# Tuning a nanobody against a peptidase A2 domain protein

The target was a peptidase A2 domain-containing protein from Chloroflexota; the sequence used may represent just one domain.

Target sequence: MTTLIFPYKEKQHPVFGQVSRPVLAVDLFVPRFGQWLTVQDILADTGADLSVVPLALGRVFVDEVESGIPVSLRGSITAVSTANAFLHTLTARLGDLQFTMPVAIALENNVPPILGRRDALDRFVARFVNGEELILQV

The binder was a 118-residue nanobody. Both chains are numbered sequentially, not by an antibody scheme.

Starting nanobody: QVQLVQSGGGLVQAGGSLRLSCAASVRNLSSFLLGWYRQAPGKQRELVADILSDKLTSYADSGKGRFTISRDNAKNTVYLQMNRLKPEDTAVYYCHALSLQGYVGEAWGQGTQVTVSS

Predicted starting complex, target first:
């Protein structure tokens, strides 16, 4: 049994001043460097089907973003909009656990990095504890 | 807000060399992925080289073995050394910086012309 613990981080909020958010660091493999890159402050989001990264970050992990499977992320301006992201399979690492997961690379930079459910959060028993820490158990 | 100030470039004969420089307005350059892109007339902007650390560099096939990216953290500057230049290297070259923290910050230099005559 592997247990990973991620304390929430304080972030600025325009109304409340500060809020605590369930963010974590995830290692993602960068093929052109042959090395892992730690992506900080990824939001654990059980409401997201797919993990998401912004365009500029996504270009680190794939040579051609638009070679992925076109997808439309929820929260777009319209439900009938054209594809606003491209899906790629990335190799991730959390602690000693290495796995692959689908990641939607958005075509814009104004989205936060998100760890969603498919082949990501759903691999774990996820505990969001008292607004203070995220615990992932497998 | 990161600002990137480019220098270098110009006209050179085929087989010659140029060194491009890009100074960044940041306190800690090591938290950025730094790179050089180029755009020839009628073509899309393409990655030439990038650097995550002194030991983690990558190069596009077009410049591999001829181009070297490096950085000087004390001067907050990234360099592209281009050797054995060919006419097909003629393009506008752009410095690029990508912040790797949370929400992604991206900045581009203004570009510098490199012209390689045959």

The site on the target comprised helical residues Arg32, Phe33, Ala56, Leu57, Arg59 and Val60, strand residues Gln35, Leu37 and Thr38, and loop residues Pro54, Asn109 and Pro113. It offered a largely hydrophobic surface interspersed with polar and positively charged groups.

Every structure and every effect on binding described here was computed, not measured. At each step, a script made several replacements in the parent, meaning the best nanobody up to that point.

## 1. L33G+D50G+L52G+L98M

This combination was predicted to diminish binding severely, and the variant could not be placed reliably. In the parent, Leu33 of CDR1 and Asp50 and Leu52 of CDR2 surrounded the target's Phe33. Leu33 also reached target Val60, and Asp50 formed a salt bridge with target Arg32. Glycines offer neither hydrophobic bulk nor charge, which probably mattered more than swapping the CDR3 leucine beside target Ala56 for methionine.

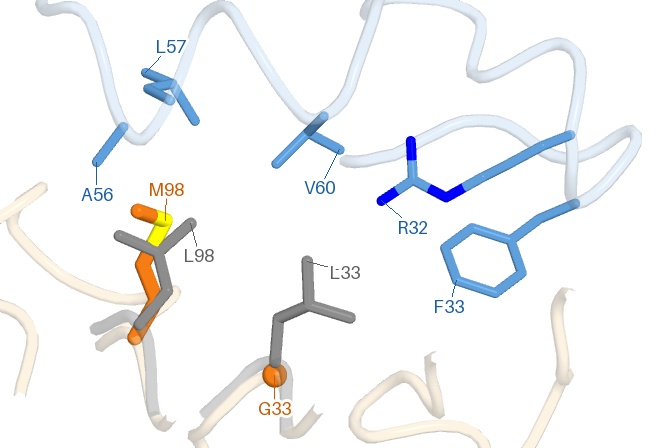
L98M and L33G laid onto the parent's pose near target Arg32, Phe33, Ala56, Leu57 and Val60, with old side chains gray, new ones orange and target residues blue. Here and below, any dashes link polar atoms that lie close in one sampled model; a bond that most other predictions lack is treated as absent in the text.

## 2. F32A+K55G

Computed binding went up, and this variant became the parent. Neither position, in CDR1 and CDR2 respectively, engaged the target consistently before or after. Elsewhere, framework Leu47 came to rest against target Arg32, while the binder's Tyr103 left target Pro112. Smaller side chains may have let the loops settle differently, but any benefit appeared indirect.

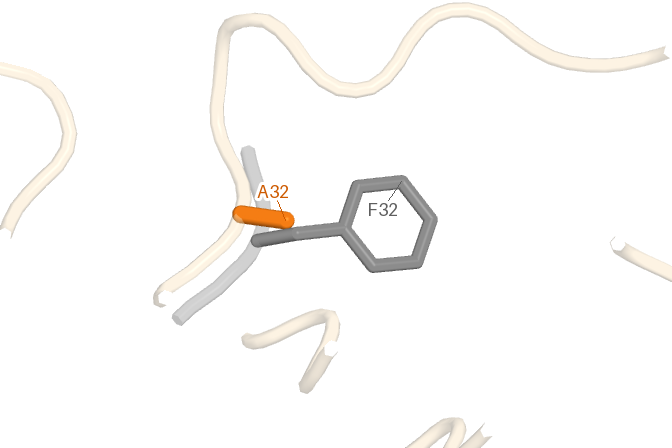
F32A, with no target residue close enough to draw.

## 3. D50E+T57R+S58D+E106D

These replacements were predicted to destabilize the complex greatly, leaving no trustworthy pose. The parent's Asp50 and Ser58 both engaged target Arg32 and Phe33, the serine hydrogen-bonding to the arginine, while Thr57 only grazed Phe33. In CDR3, Glu106 lay against target Ala56, paired with Arg59 and hydrogen-bonded to Asn109. Exchanging aspartate and glutamate preserves charge but alters reach, so both salt bridges may have been strained, alongside the new charges in CDR2.

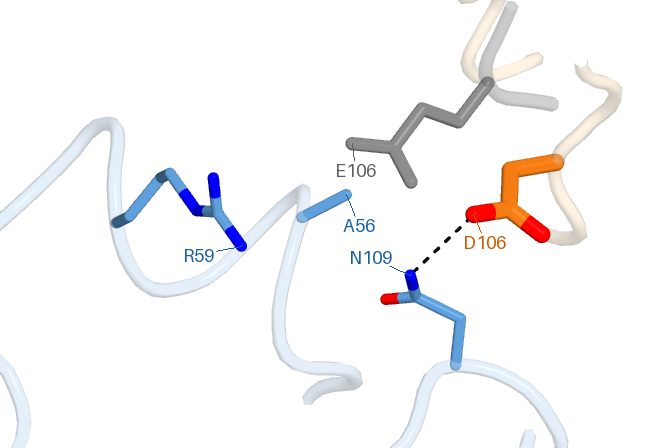
E106D near target Ala56, Arg59 and Asn109.

## 4. D50E+L98V+L100I+V104H

Computed binding fell steeply. The binder's Glu50, Val98 and Ile100 kept their predecessors' partners: target Arg32 and Phe33, Ala56, and Leu37, respectively. However, where Val104 had nestled against target Pro54 and Leu57, the larger, polar histidine lay against Asp41 and Pro113. CDR3 made new hydrogen bonds around target Gln40 and Asp41, while the binder's Leu47 and Ser58 lost their packing with Arg32. The new polar contacts apparently could not compensate for the lost packing.

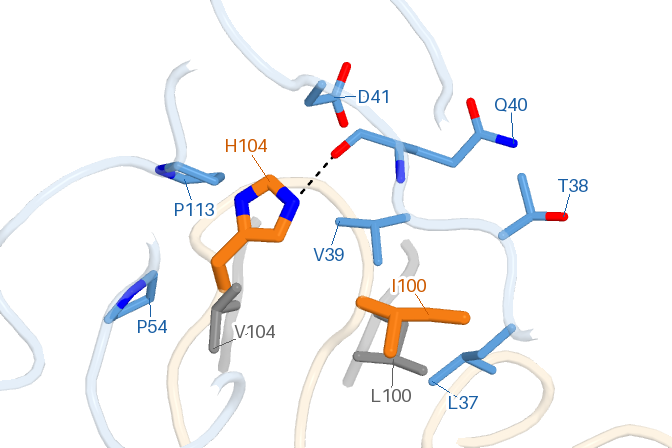
V104H and L100I near target Leu37, Gln40, Asp41, Pro54 and Pro113.

## 5. L33Y+D50A+L52I+T57M

This set was predicted to be very harmful, and no dependable arrangement emerged. All the replaced residues had bordered target Phe33, Thr57 only marginally. Alanine at binder position 50 could not pair with target Arg32, and tyrosine may have been too bulky for Leu33's place between target Phe33 and Val60. The share of each replacement remained unknown.

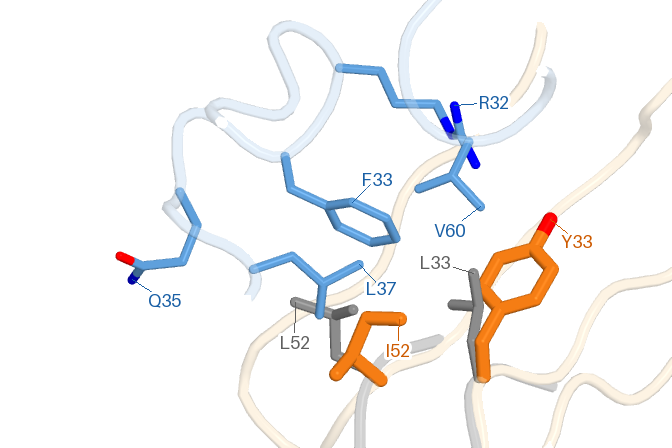
L33Y and L52I laid onto the parent's pose near target Arg32, Phe33, Gln35, Leu37 and Val60.

## 6. L33I+D54N+L56V+Y103G

The combination was predicted to boost binding and was carried forward. The binder's Ile33 kept target Val60 but lost Phe33, while Val56 covered target Phe33 and Gln35 as leucine had. Asn54 now brushed target Gln35, and the binder's Leu52 gained contact with it too. Glycine at 103, like tyrosine, only skimmed target Asp41. Compact aliphatic side chains may have seated CDR2 more closely, though no single replacement could be credited.

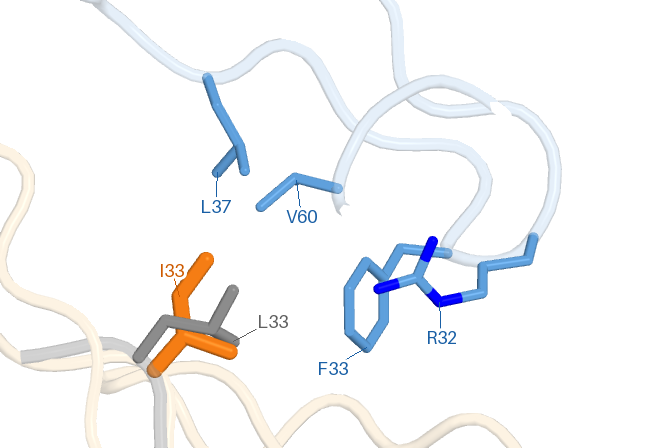
L33I near target Arg32, Phe33, Leu37 and Val60.

## 7. I33W+G103R

This pair was predicted to diminish binding sharply. Whereas the binder's Ile33 had rested on target Val60, tryptophan also reached Val30, Phe33 and Leu37. Yet the binder's Leu52 lost target Gln35 and Leu37, and Val56 lost Gln35, suggesting that the large ring wedged CDR2 away. The binder's Arg103 formed no lasting interaction, even though target Asp41 had been near the glycine.

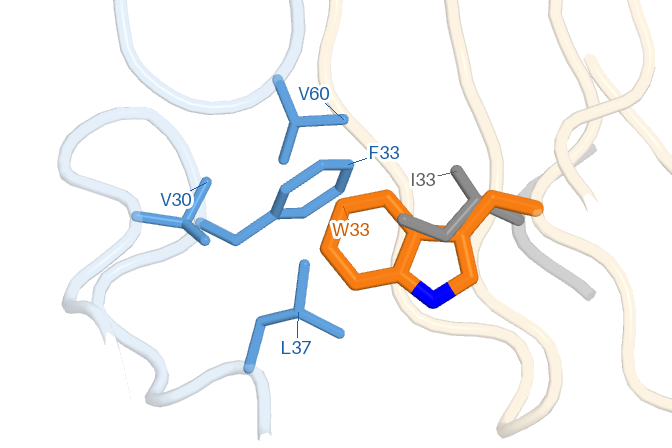
I33W near target Val30, Phe33, Leu37 and Val60.

## 8. N28T+L34M+G105T

These replacements were predicted to be harmless but no improvement, so the parent was retained. The positions, in CDR1 and CDR3, lay off the contact surface in both designs. The binder's Ile33 regained target Phe33 while Leu52 released target Leu37, perhaps an even trade.

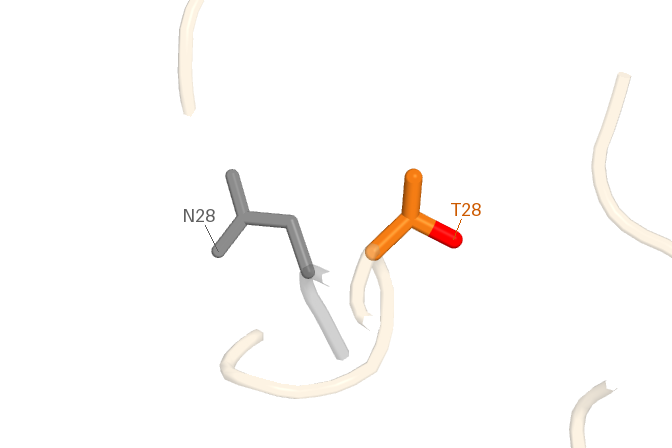
N28T, with no target residue within drawing range.

## 9. L52W+L100I+G102W+E106V

Computed binding dropped heavily, and the variant found no convincing pose. The parent's Leu52 fitted among target Phe33, Gln35 and Leu37, Leu100 also met Leu37, and the backbone of Gly102 hydrogen-bonded to target Asp41. Tryptophans may have crowded these close approaches. Valine at binder position 106 also could not reproduce glutamate's polar bonds to target Arg59 and Asn109.

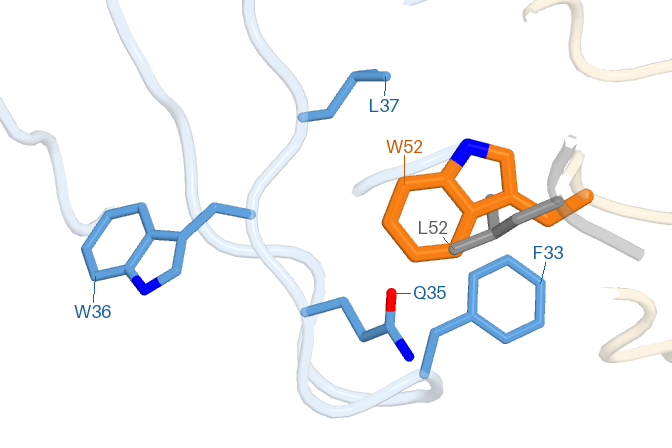
L52W near target Phe33, Gln35, Trp36 and Leu37.

## 10. N28I+L29S+I33V+Q101L

Computed binding was essentially unchanged, and the parent stayed. Binder positions 28 and 29 remained outside the interface, and leucine at 101 gave up glutamine's faint contact with target Gln40. Val33, a carbon shorter than isoleucine, only brushed target Phe33 and Val60, and Leu52 lost target Leu37. New contacts of framework Tyr37 with target Arg59 and of Val104 with target Pro113 may have offset this looser fit.

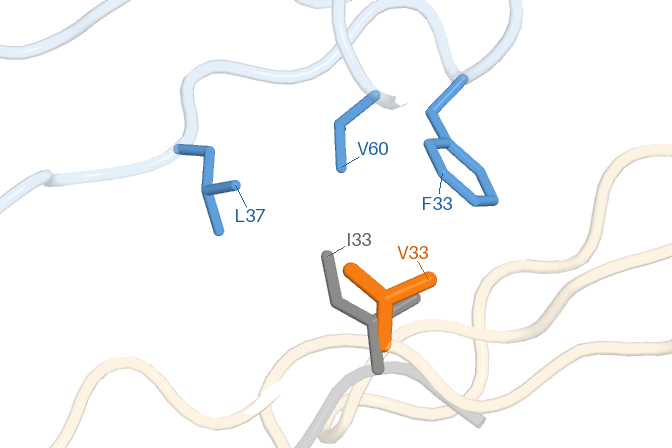
I33V near target Phe33, Leu37 and Val60.

## 11. N28T+S31I+G105T

This set was predicted to stabilize the complex and became the parent. None of these residues held a contact with the target before or after. As in step 8, the binder's Ile33 regained target Phe33 and Leu52 lost target Leu37. The two variants differed only in carrying S31I or L34M, so either the CDR1 isoleucine or keeping Leu34 presumably mattered. The contacts did not explain why.

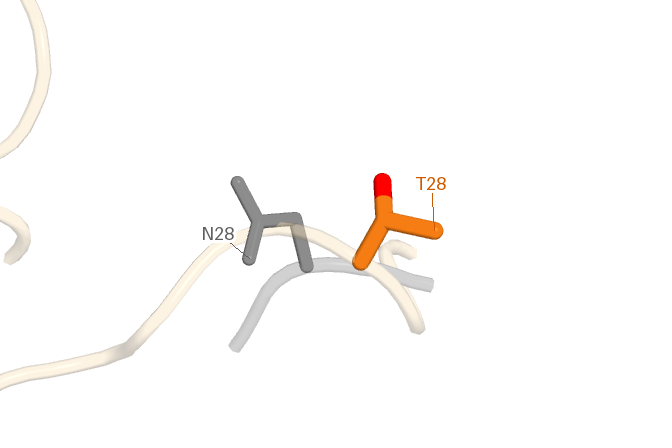
N28T, with no target residue near enough to be shown.

## 12. A32P+N54S+S99D+Q101R

These replacements were predicted to be harmful. The binder's Ala32 and Asn54 had lightly touched target Leu37 and Gln35, respectively; proline and serine did not. The new CDR3 charges found no partners. The binder's Ile33 also lost target Phe33, possibly because the adjacent proline constrained the CDR1 backbone.

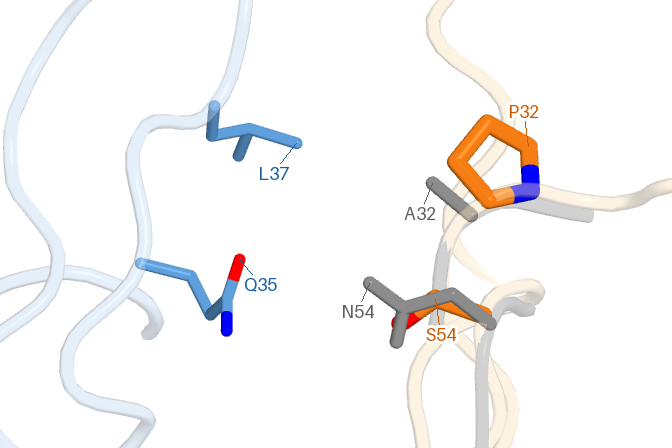
N54S and A32P near target Gln35 and Leu37.

## 13. D50I+S58Q+L100T+V104F

The combination was predicted to destabilize the complex severely, and its placement was unreliable. Isoleucine removed the binder's charge opposite target Arg32, and glutamine added length where Ser58 had fitted against Arg32 and Phe33. In CDR3, threonine offered target Leu37 less hydrophobic surface, while phenylalanine may have overfilled valine's place against target Pro54 and Leu57. Any of these could have contributed.

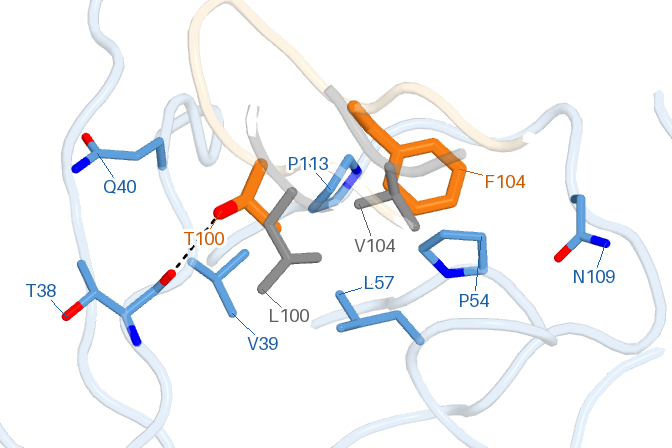
V104F and L100T near target Thr38, Gln40, Pro54, Leu57 and Pro113.

## 14. I33F+D50E+E106D

Computed binding went down markedly. Phenylalanine at binder position 33 added target Leu37 to isoleucine's partners, but Leu52 lost target Gln35, echoing the tryptophan in step 7. The binder's Glu50 kept the bridge to target Arg32, yet Ser58 lost that arginine, as in step 4. The shorter Asp106 retained target Ala56 and Asn109 but no longer paired with Arg59. Side-chain size and reach therefore seemed to matter even with chemistry conserved.

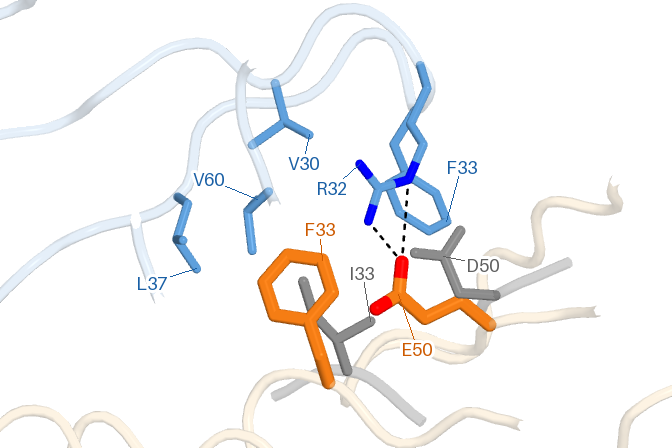
I33F and D50E near target Val30, Arg32, Phe33, Leu37 and Val60.

## 15. A32L+I33V+V56T+L98I

Together these were predicted to diminish binding greatly. The binder's Leu32 settled against target Leu37, which alanine had only grazed, while Leu100 lost it, perhaps through competition. Val33 kept target Val60 but not Phe33. Thr56 and Ile98 retained their partners, target Phe33 and Gln35, and Ala56, respectively. The binder's Ser58 also lost target Arg32, and Glu106 its hydrogen bond to target Asn109. Since Val33 had been tolerated in step 10, it was unlikely to be the whole cause.

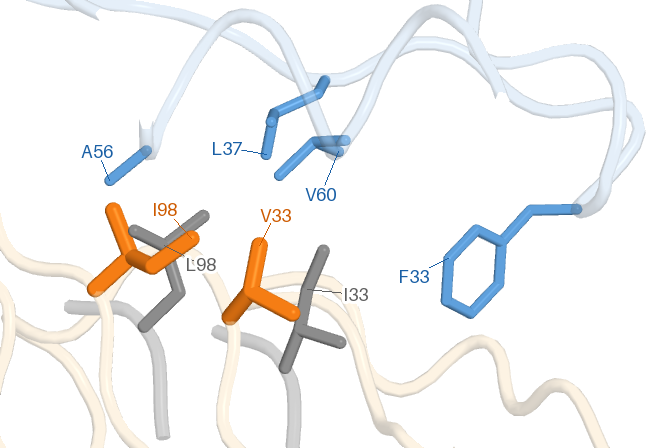
I33V and L98I near target Phe33, Leu37, Ala56 and Val60.

## 16. I33E+L52R+L98F+L100R

This set was predicted to be highly damaging, with no credible pose. The parent's Ile33, Leu52 and Leu100 had covered target Phe33, Val60, Gln35 and Leu37. Burying charges against this mostly nonpolar surface would probably be costly, and phenylalanine may have been too large for Leu98's place beside target Ala56.

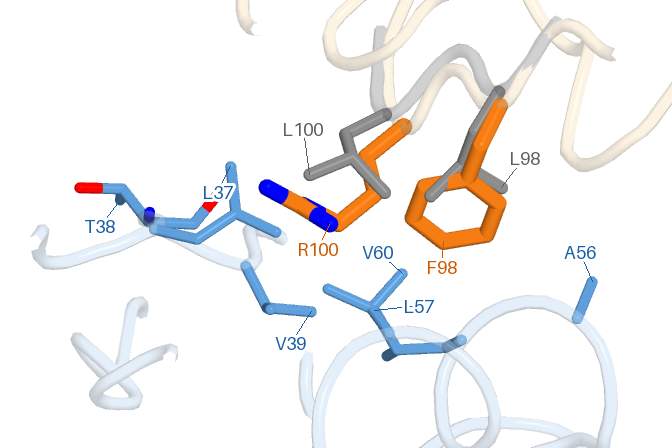
L100R and L98F laid onto the parent's pose near target Leu37, Ala56, Leu57 and Val60.

## What this target wants from a binder

The best design came from step 11 and carried N28T+S31I+F32A+L33I+D54N+K55G+L56V+Y103G+G105T. It was predicted to bind far better than the starting nanobody, with a confidently modelled interface.

Final nanobody: QVQLVQSGGGLVQAGGSLRLSCAASVRTLSIAILGWYRQAPGKQRELVADILSNGVTSYADSGKGRFTISRDNAKNTVYLQMNRLKPEDTAVYYCHALSLQGGVTEAWGQGTQVTVSS

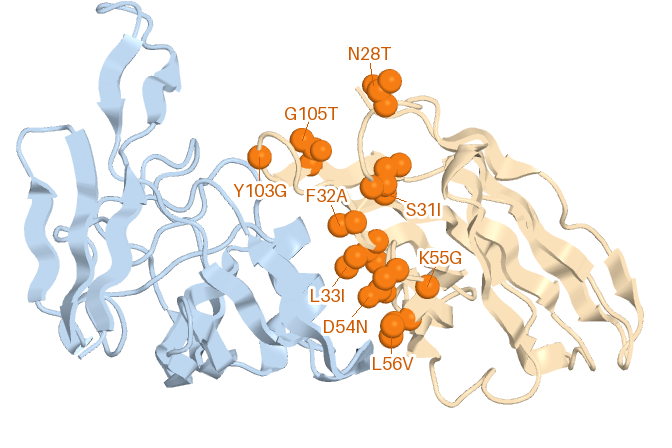
The final complex, with the target pale blue, the binder pale orange and side chains that differ from the start as orange spheres.

Because replacements always came in groups, preferences at individual positions remained inferences. The predictions favored medium-sized aliphatic side chains on the hydrophobic surface. The binder's Ile33, Leu52 and Val56 enclosed target Phe33, extending to Val60 and Gln35. From CDR3, Leu98 met target Ala56, Leu100 met Leu37, and Val104 met Pro54 and Leu57.

They also favored acids of the appropriate length opposite the target's arginines. The binder's Asp50 paired with Arg32, supported by Leu47 and the small Ser58, while Glu106 paired with Arg59 and bonded to Asn109, with framework Tyr37 also against Arg59.

Predicted gains came from peripheral replacements and modest aliphatic adjustments. The predictions argued against aromatic rings at binder position 33, against glycines, charges or much larger side chains in the hydrophobic core, and against altering Asp50 or Glu106, even conservatively. Extra contacts at one position were no advantage when its neighbors lost theirs.